An antibody Fv against a Holdemania glycosyltransferase

The starting design is an antibody Fv modelled against a glycosyltransferase family 2 protein from Holdemania, possibly just one domain of it. Every structure and outcome here is a computer prediction, with nothing measured at the bench.

Target: MKTLVIIPAYNESSNIVNVINNLDNYYNNYDYIVINDCSTDNTESILNVNNIRHITLPVNLGLAGAVQTGYKYAWENGYECAIQFDGDGQHEAIFISTMIKEIEKGADIVQWH

Starting design: VH: QVQLVQSGAEVKKPGSSVKVSCKASGGTFSTSAYSWVRQAPGQGLEWMGWILLYFDDTNYAQKFQGRVIITADESSNTAYMELNSLKSEDTAVYYCAKSPSLLRGAVLLFNPRIMHIWGQGTMVTVSS VL: DIVLTQTPLSLPVSLGDQASISCRSSQSLVNSNGNTYLHWYLQKPGQSPKLLIYKVSNRFSGVPDRFSGSGSGTDFTLKISRVEAEDLGVYFCSQALGGGPITFGAGTKLELK

In silico complex, binder last:
Amino acid sequence: MKTLVIIPAYNESSNIVNVINNLDNYYNNYDYIVINDCSTDNTESILNVNNIRHITLPVNLGLAGAVQTGYKYAWENGYECAIQFDGDGQHEAIFISTMIKEIEKGADIVQWH
Amino acid sequence: QVQLVQSGAEVKKPGSSVKVSCKASGGTFSTSAYSWVRQAPGQGLEWMGWILLYFDDTNYAQKFQGRVIITADESSNTAYMELNSLKSEDTAVYYCAKSPSLLRGAVLLFNPRIMHIWGQGTMVTVSS
Amino acid sequence: DIVLTQTPLSLPVSLGDQASISCRSSQSLVNSNGNTYLHWYLQKPGQSPKLLIYKVSNRFSGVPDRFSGSGSGTDFTLKISRVEAEDLGVYFCSQALGGGPITFGAGTKLELK
Repeated sequence: MKTLVIIPAYNESSNIVNVINNLDNYYNNYDYIVINDCSTDNTESILNVNNIRHITLPVNLGLAGAVQTGYKYAWENGYECAIQFDGDGQHEAIFISTMIKEIEKGADIVQWH
Repeated sequence: QVQLVQSGAEVKKPGSSVKVSCKASGGTFSTSAYSWVRQAPGQGLEWMGWILLYFDDTNYAQKFQGRVIITADESSNTAYMELNSLKSEDTAVYYCAKSPSLLRGAVLLFNPRIMHIWGQGTMVTVSS
Repeated sequence: DIVLTQTPLSLPVSLGDQASISCRSSQSLVNSNGNTYLHWYLQKPGQSPKLLIYKVSNRFSGVPDRFSGSGSGTDFTLKISRVEAEDLGVYFCSQALGGGPITFGAGTKLELK
């Protein structure tokens, strides 16, 4: 199951690198993308300098709009699962791996119905 | 138990339009993808297009571009296919079909490339 | 558009026979996500099409294990180990690779001799 972790970001210049490093510390069978929601701080520059995969929105859409942008990206790029990850520093990347494993045990949704 | 129930058979004159409905019961309507597929008498299956409700996005086969309009009404859990400028070669059974999807908390599962549940079909006859 | 060529177009059988239906694609059906989007549908007389096998070899819920799908890239096969009366009808292969319309093979009519 090809999975995309969607990381919405608005004015996260001090935190976004730590969020990505935490994800990179675990070997996980998923991709990620940052949705930079028209940040007004150094978030864009930090994403570029660190070669972090991202999309920058031309206007601020808010959390829901950024997440929806990420879901559409997942759809267009052949992902079958998309997970919102807010990166608030209290959630470890290990929780994403556990969630994917639980989904994979029960989630061949073609068989449901 | 998701079920798709389509509107009844229609007889139309050339040059008119038809709008076929497909009502979903059970399951989640708003995160689903719905395709329309037609079958002329004695012929094979022909995909016409789909609607992806969550993204408010439609995609049409080039053959039908400009003649087909696929819409949905979330308040009634109903998808629609409208075909304009009807010709005798548009005589067919029209099917709606649903793809799997599930939104649960922060997780979206989707497989829009698979049509796992089909409606009963709607016969549309175009004759003068 | 991706063309699917089914052979044979008509397959007369006796009950209990093994049946084999071929589907050949004009291009590879392997998506960048690693999935192969080749599906099989059965349309019994007077009924809607029903999903039989998805992504080459996965049987849909309620499909007997006498049905098996195989193949890779451009060449695919549906096999029925012992044909029963309920198996009669028209079999369609279908591709849903993306980037264009969903297409179907012309169908193979499985019928009694």

Numbering runs sequentially along each chain, not by an antibody scheme. The heavy-chain CDR-H3 loop lies along a target strand, pairing backbones with target E80, A82 and Q84. Heavy-chain CDR-H2 leans on the target helix bearing Q68, Y71, K72 and W75, while the light chain meets the target around E80 and Q111. Each mutant is made from, and compared with, the best design so far, called the template.

Does L to F at heavy-chain position 108 give the target a stronger partner? Yes, a stronger one is predicted, and this mutant becomes the template. Both residues rest against target Y71 and pair backbones with target A82, so the gain may come from an aromatic ring fitting the tyrosine better than a branched chain does.

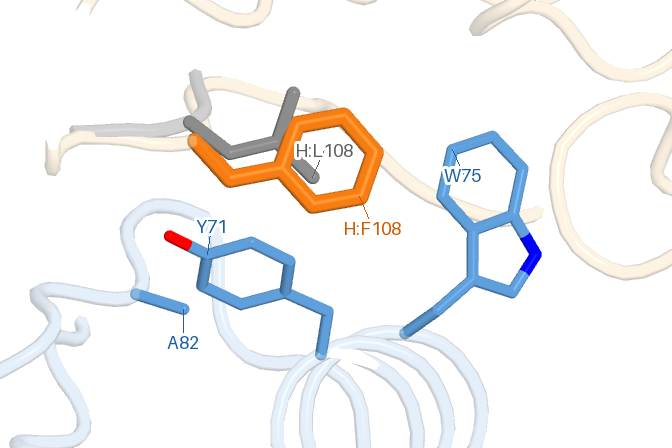
Heavy-chain L108 (old side chain, gray) becomes F (new, orange) beside target Y71, W75 and A82 (blue). The close-ups each come from a single predicted structure, whose polar contacts are dashed; a bond that most other predictions lack is treated as absent in the text.

Would the mutant with F to K at heavy-chain position 55 bind less well than the template? Yes, it is expected to bind far less well. The phenylalanine covers target Q68, Y71, K72 and W75, whereas the mutant cannot be placed reliably. A flexible, charged chain is probably a poor cover for this helix face.

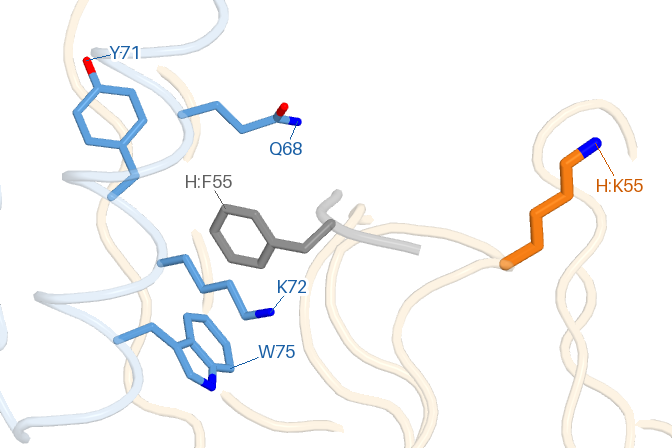
F to K at heavy-chain position 55 is laid onto the template's pose, with target Q68, Y71, K72 and W75.

What does D to Y at heavy-chain position 57 do to the bound state? The modelled complex is destabilised. The aspartate has no steady partner and the tyrosine reaches target W75, so the contacts do not explain the loss.

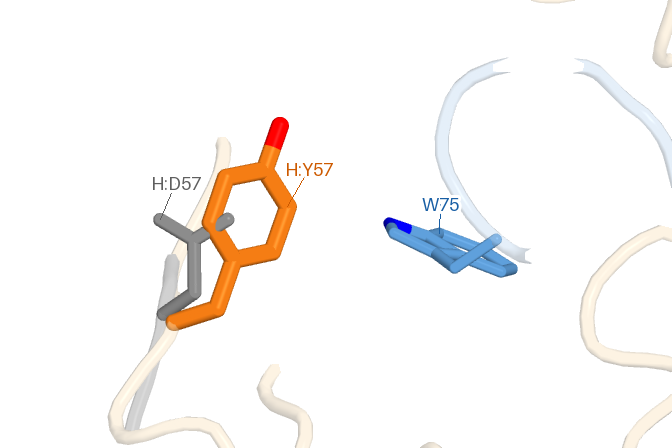
D to Y at heavy-chain position 57 appears by target W75, with the old binder laid onto the new pose.

How does Y to S at heavy-chain position 54 look for binding? Very poor: predicted binding deteriorates sharply. The tyrosine lies against target Q68 and Y71, with a backbone hydrogen bond to Q68. With serine no dependable pose emerges, suggesting that the ring helps seat the loop.

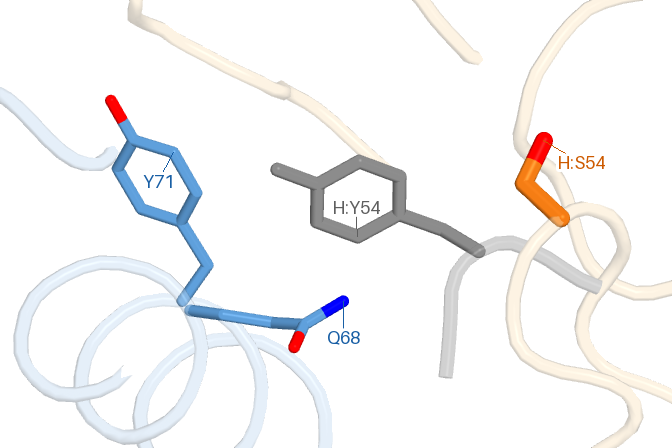
Y to S at heavy-chain position 54 is laid onto the template's pose, with target Q68 and Y71.

Does Y to P at heavy-chain position 54, together with S to T at heavy-chain position 101, gain affinity? No, computed affinity falls steeply. The tyrosine's hold on target Q68 and Y71 gives way to an uncertain pose. Since the serine only grazes target H113, the missing ring is the likelier cause, though the substitutions are not separated here.

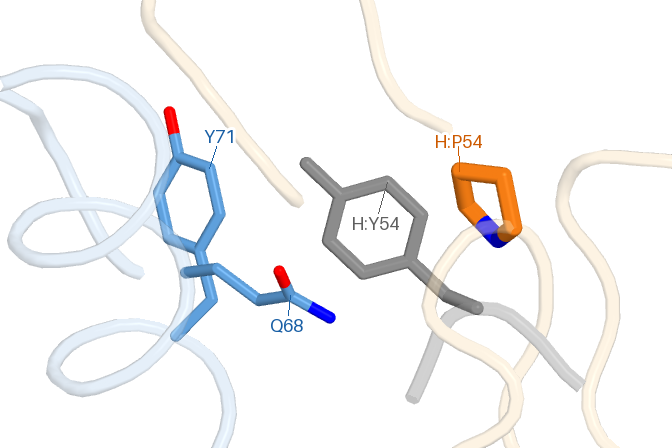
Y to P at heavy-chain position 54 is shown with target Q68 and Y71.

Does L to W at heavy-chain position 109 make a stronger partner? No, an equivalent one is predicted, so the template stays. Leucine touches target C81, I103 and W112; tryptophan keeps C81 and meets Q111 instead. The pose shifts, and new heavy-chain contacts with target W75 and W112 may offset those the Fv loses at target A74 and V110.

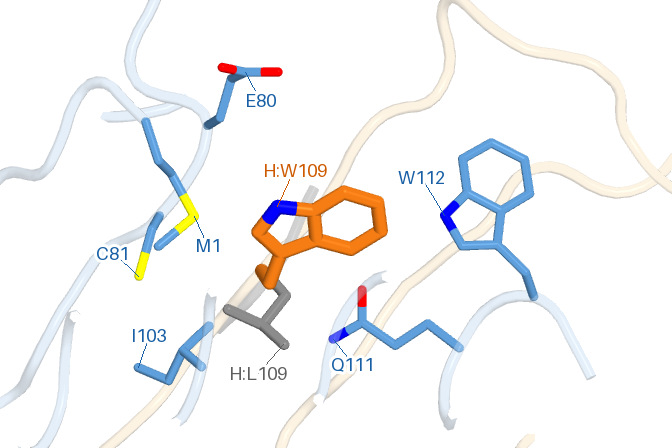
L to W at heavy-chain position 109 is shown among target C81, I103, Q111 and W112.

Would F to S at heavy-chain position 55 weaken binding? Yes, the predicted loss is large. The ring's spread across the target helix is gone, and no trustworthy pose replaces it. Small, neutral serine fares like long, charged lysine, which points to a need for broad hydrophobic surface.

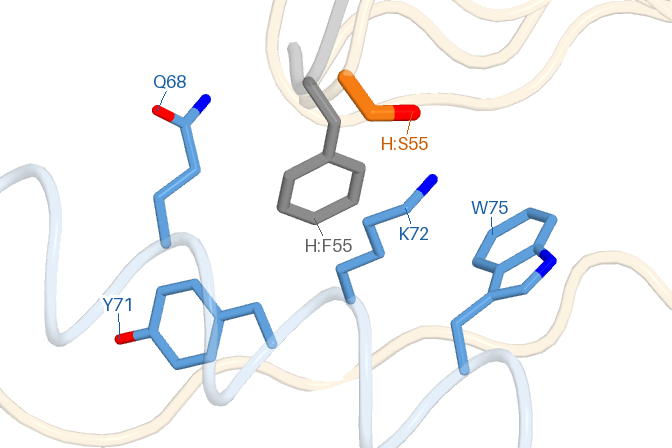
F to S at heavy-chain position 55 is shown with target Q68, Y71, K72 and W75.

How would you characterise the impact of D to L at heavy-chain position 57? The computed stability of the bound state is essentially unaltered, and aspartate stays. Leucine reaches target K72 and W75 where aspartate holds nothing steadily, yet, as with tyrosine, added contact brings no benefit.

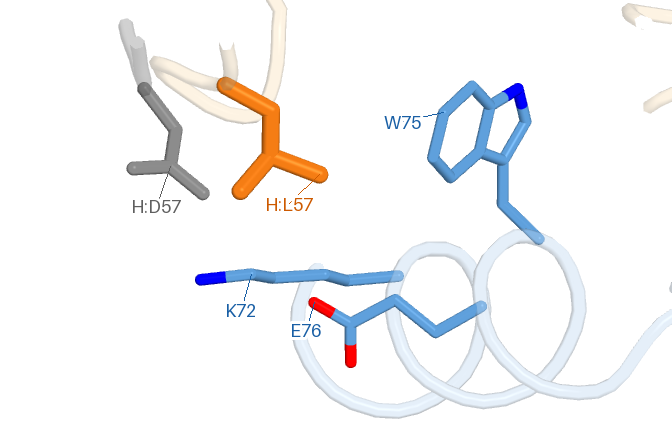
D to L at heavy-chain position 57 is shown near target K72, W75 and E76.

What is the outlook for Y to G at heavy-chain position 54? Poor: modelled binding deteriorates greatly. The backbone hydrogen bond to target Q68 survives, but the ring's contact with Q68 and Y71 vanishes, and heavy-chain A106 loses its bond to Y71. Taken with serine and proline, this suggests that the side chain itself matters.

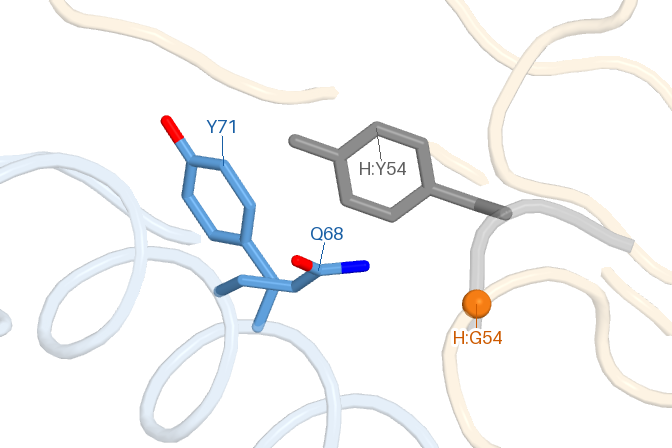
Y to G at heavy-chain position 54 is shown beside target Q68 and Y71.

Is P to M at heavy-chain position 100 a gain-of-affinity substitution? No, predicted affinity is about unchanged, and proline stays. Proline only brushes target I109 and H113, while methionine settles against I109 and V110. Light-chain Y54 loses touch with target V110, however, so the gains may simply be traded away.

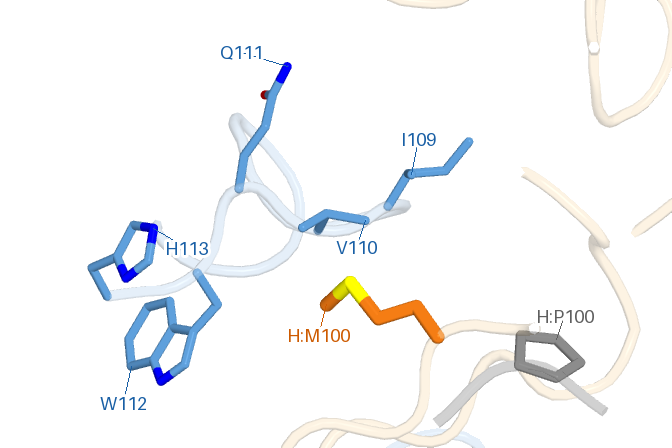
P to M at heavy-chain position 100 is shown along target I109 through H113.

Does S to F at heavy-chain position 101 offer the target a stronger partner? No, a comparable one is expected, and the template stands. Serine skims target H113, whereas phenylalanine finds target W75, and heavy-chain F110 picks up target C81. The contacts leave it unclear why this earns nothing.

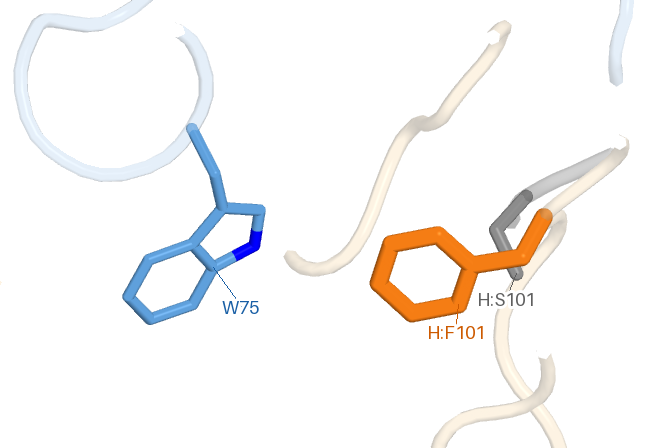
S to F at heavy-chain position 101 is shown with target W75.

Would the mutant with F to A at heavy-chain position 110 bind less well? Yes, far less well in the prediction. Phenylalanine nestles among target A74, W75, Y79 and E80. Alanine keeps the backbone pairing with E80 but otherwise touches only W75, probably leaving a largely hydrophobic hollow unfilled.

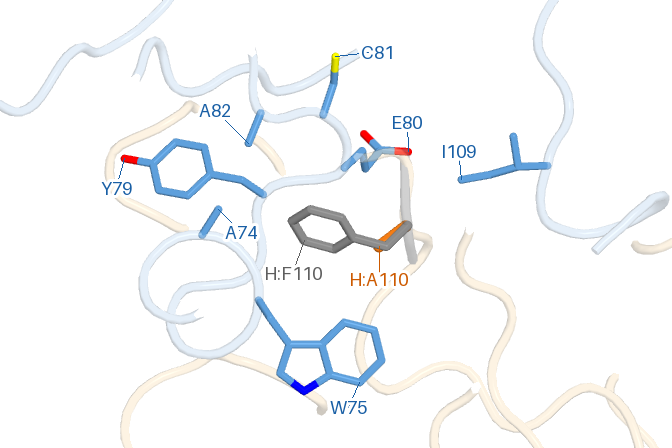
F to A at heavy-chain position 110 is shown amid target A74, W75, Y79 and E80.

What happens to the bound state with A to G at heavy-chain position 106 plus P to R at heavy-chain position 112? It is predicted to be stabilised, and both substitutions enter the template. Glycine keeps the backbone hydrogen bonds to target Y71 and Q84, giving up alanine's packing against Q84. Arginine lies against target W75 as proline does, and adds a hydrogen bond to its backbone. That bond may help, but neither substitution can be credited alone.

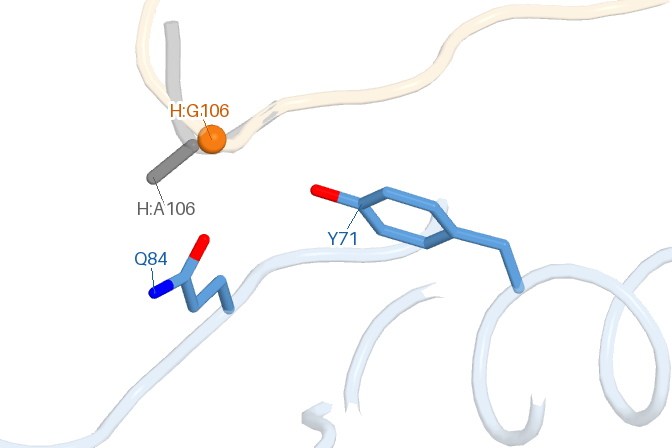
A to G at heavy-chain position 106 is shown with target Y71 and Q84.

How do V to M at heavy-chain position 107 and N to D at light-chain position 33 look together? Poor: computed binding deteriorates. Methionine keeps valine's contact with target I83 but exchanges I103 for C81 and M99. The asparagine touches target K2 and bonds to the backbone of G78, whereas aspartate puts a negative charge near target E80. The pose shifts, and light-chain N35 loses its bond to E80. Repulsion is plausible, though the longer methionine could also be responsible.

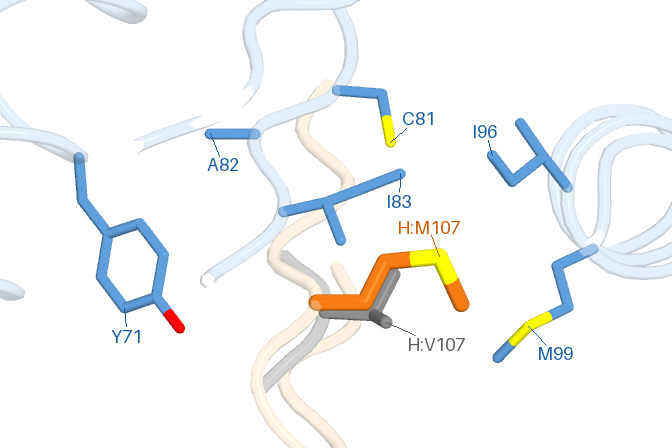
V to M at heavy-chain position 107 appears near target C81, I83 and M99, with the old binder laid onto the new pose.

Does F to R at heavy-chain position 108 raise affinity? No, it greatly reduces predicted affinity. Phenylalanine sits against target Y71 and pairs with A82, while the mutant finds no convincing placement. Since leucine also holds a pose here, the site seems to want an uncharged, hydrophobic side chain.

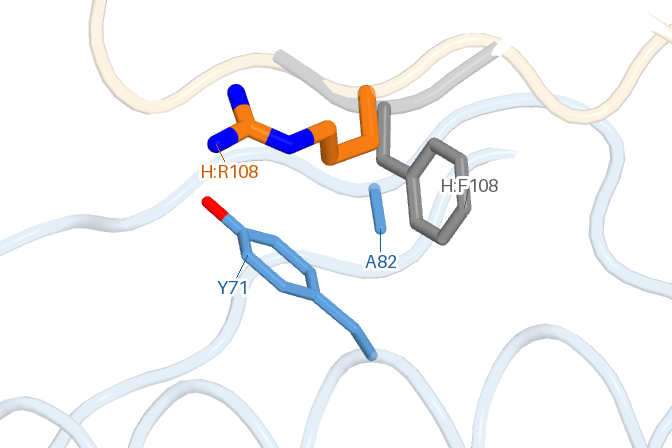
F to R at heavy-chain position 108 is shown with target Y71 and A82.

Does R to K at heavy-chain position 112 give the target a stronger partner? Yes, a stronger one as modelled, and lysine is carried forward. Both residues lie against target W75 and bond to its backbone, but neighbouring heavy-chain N111 now gains a hydrogen bond to target E80. Perhaps the slimmer lysine tip lets the loop settle more comfortably.

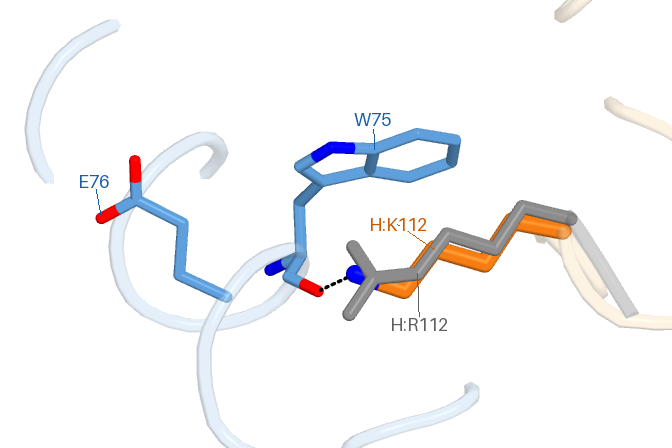
R to K at heavy-chain position 112 is shown beside target W75 and E76.

Would the mutant with D to A at heavy-chain position 57 bind less well? Yes, weaker binding is predicted. In this template the aspartate hydrogen-bonds to target W75, which alanine can merely touch. Heavy-chain N111 also loses its bond to target E80, and heavy-chain Q1 leaves target H113. The polar contact may matter here, and none of the replacements tried improves on aspartate.

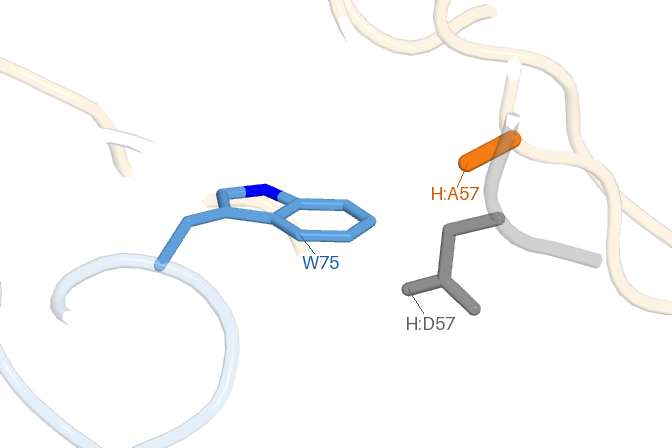
D to A at heavy-chain position 57 is shown with target W75.

The best design overall therefore carries A to G at position 106, L to F at position 108 and P to K at position 112, all in the heavy chain. It is predicted to bind far better than the starting design, through a confidently modelled interface.

Final design: VH: QVQLVQSGAEVKKPGSSVKVSCKASGGTFSTSAYSWVRQAPGQGLEWMGWILLYFDDTNYAQKFQGRVIITADESSNTAYMELNSLKSEDTAVYYCAKSPSLLRGGVFLFNKRIMHIWGQGTMVTVSS VL: DIVLTQTPLSLPVSLGDQASISCRSSQSLVNSNGNTYLHWYLQKPGQSPKLLIYKVSNRFSGVPDRFSGSGSGTDFTLKISRVEAEDLGVYFCSQALGGGPITFGAGTKLELK

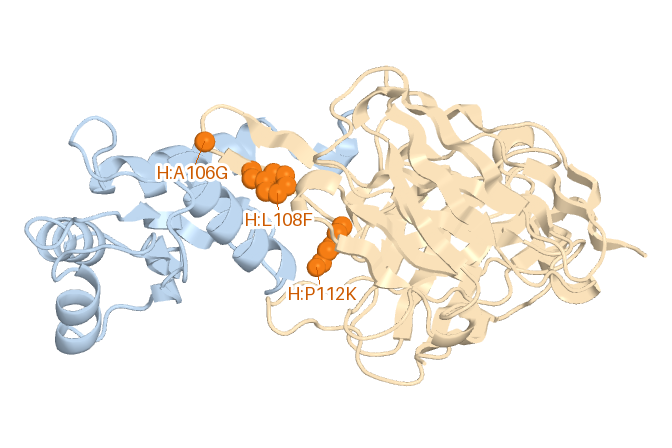
The whole final complex shows the target in pale blue, the binder in pale orange and the side chains that differ from the start as orange spheres.

So what does this target want from a binder? The predictions favor aromatic rings against its helix: heavy-chain Y54 and F108 at target Y71, heavy-chain F55 across the helix face, and heavy-chain F110 among target A74, W75 and Y79. They favor a CDR-H3 backbone paired with target E80, A82 and Q84, and lysine over arginine at heavy-chain position 112, bonding to the backbone of target W75. Glycine at heavy-chain position 106 fits this arrangement, though its own contribution is untested. Around target E80, the favored design keeps polar or positive partners in heavy-chain N111 and light-chain N35 and K55.

The predictions argue against exchanging those rings for small or charged residues, against alanine or tyrosine in place of heavy-chain D57 and, more tentatively, against a negative charge near target E80. Extra bulk at heavy-chain positions 100, 101 and 109 makes new contacts without any expected gain in binding.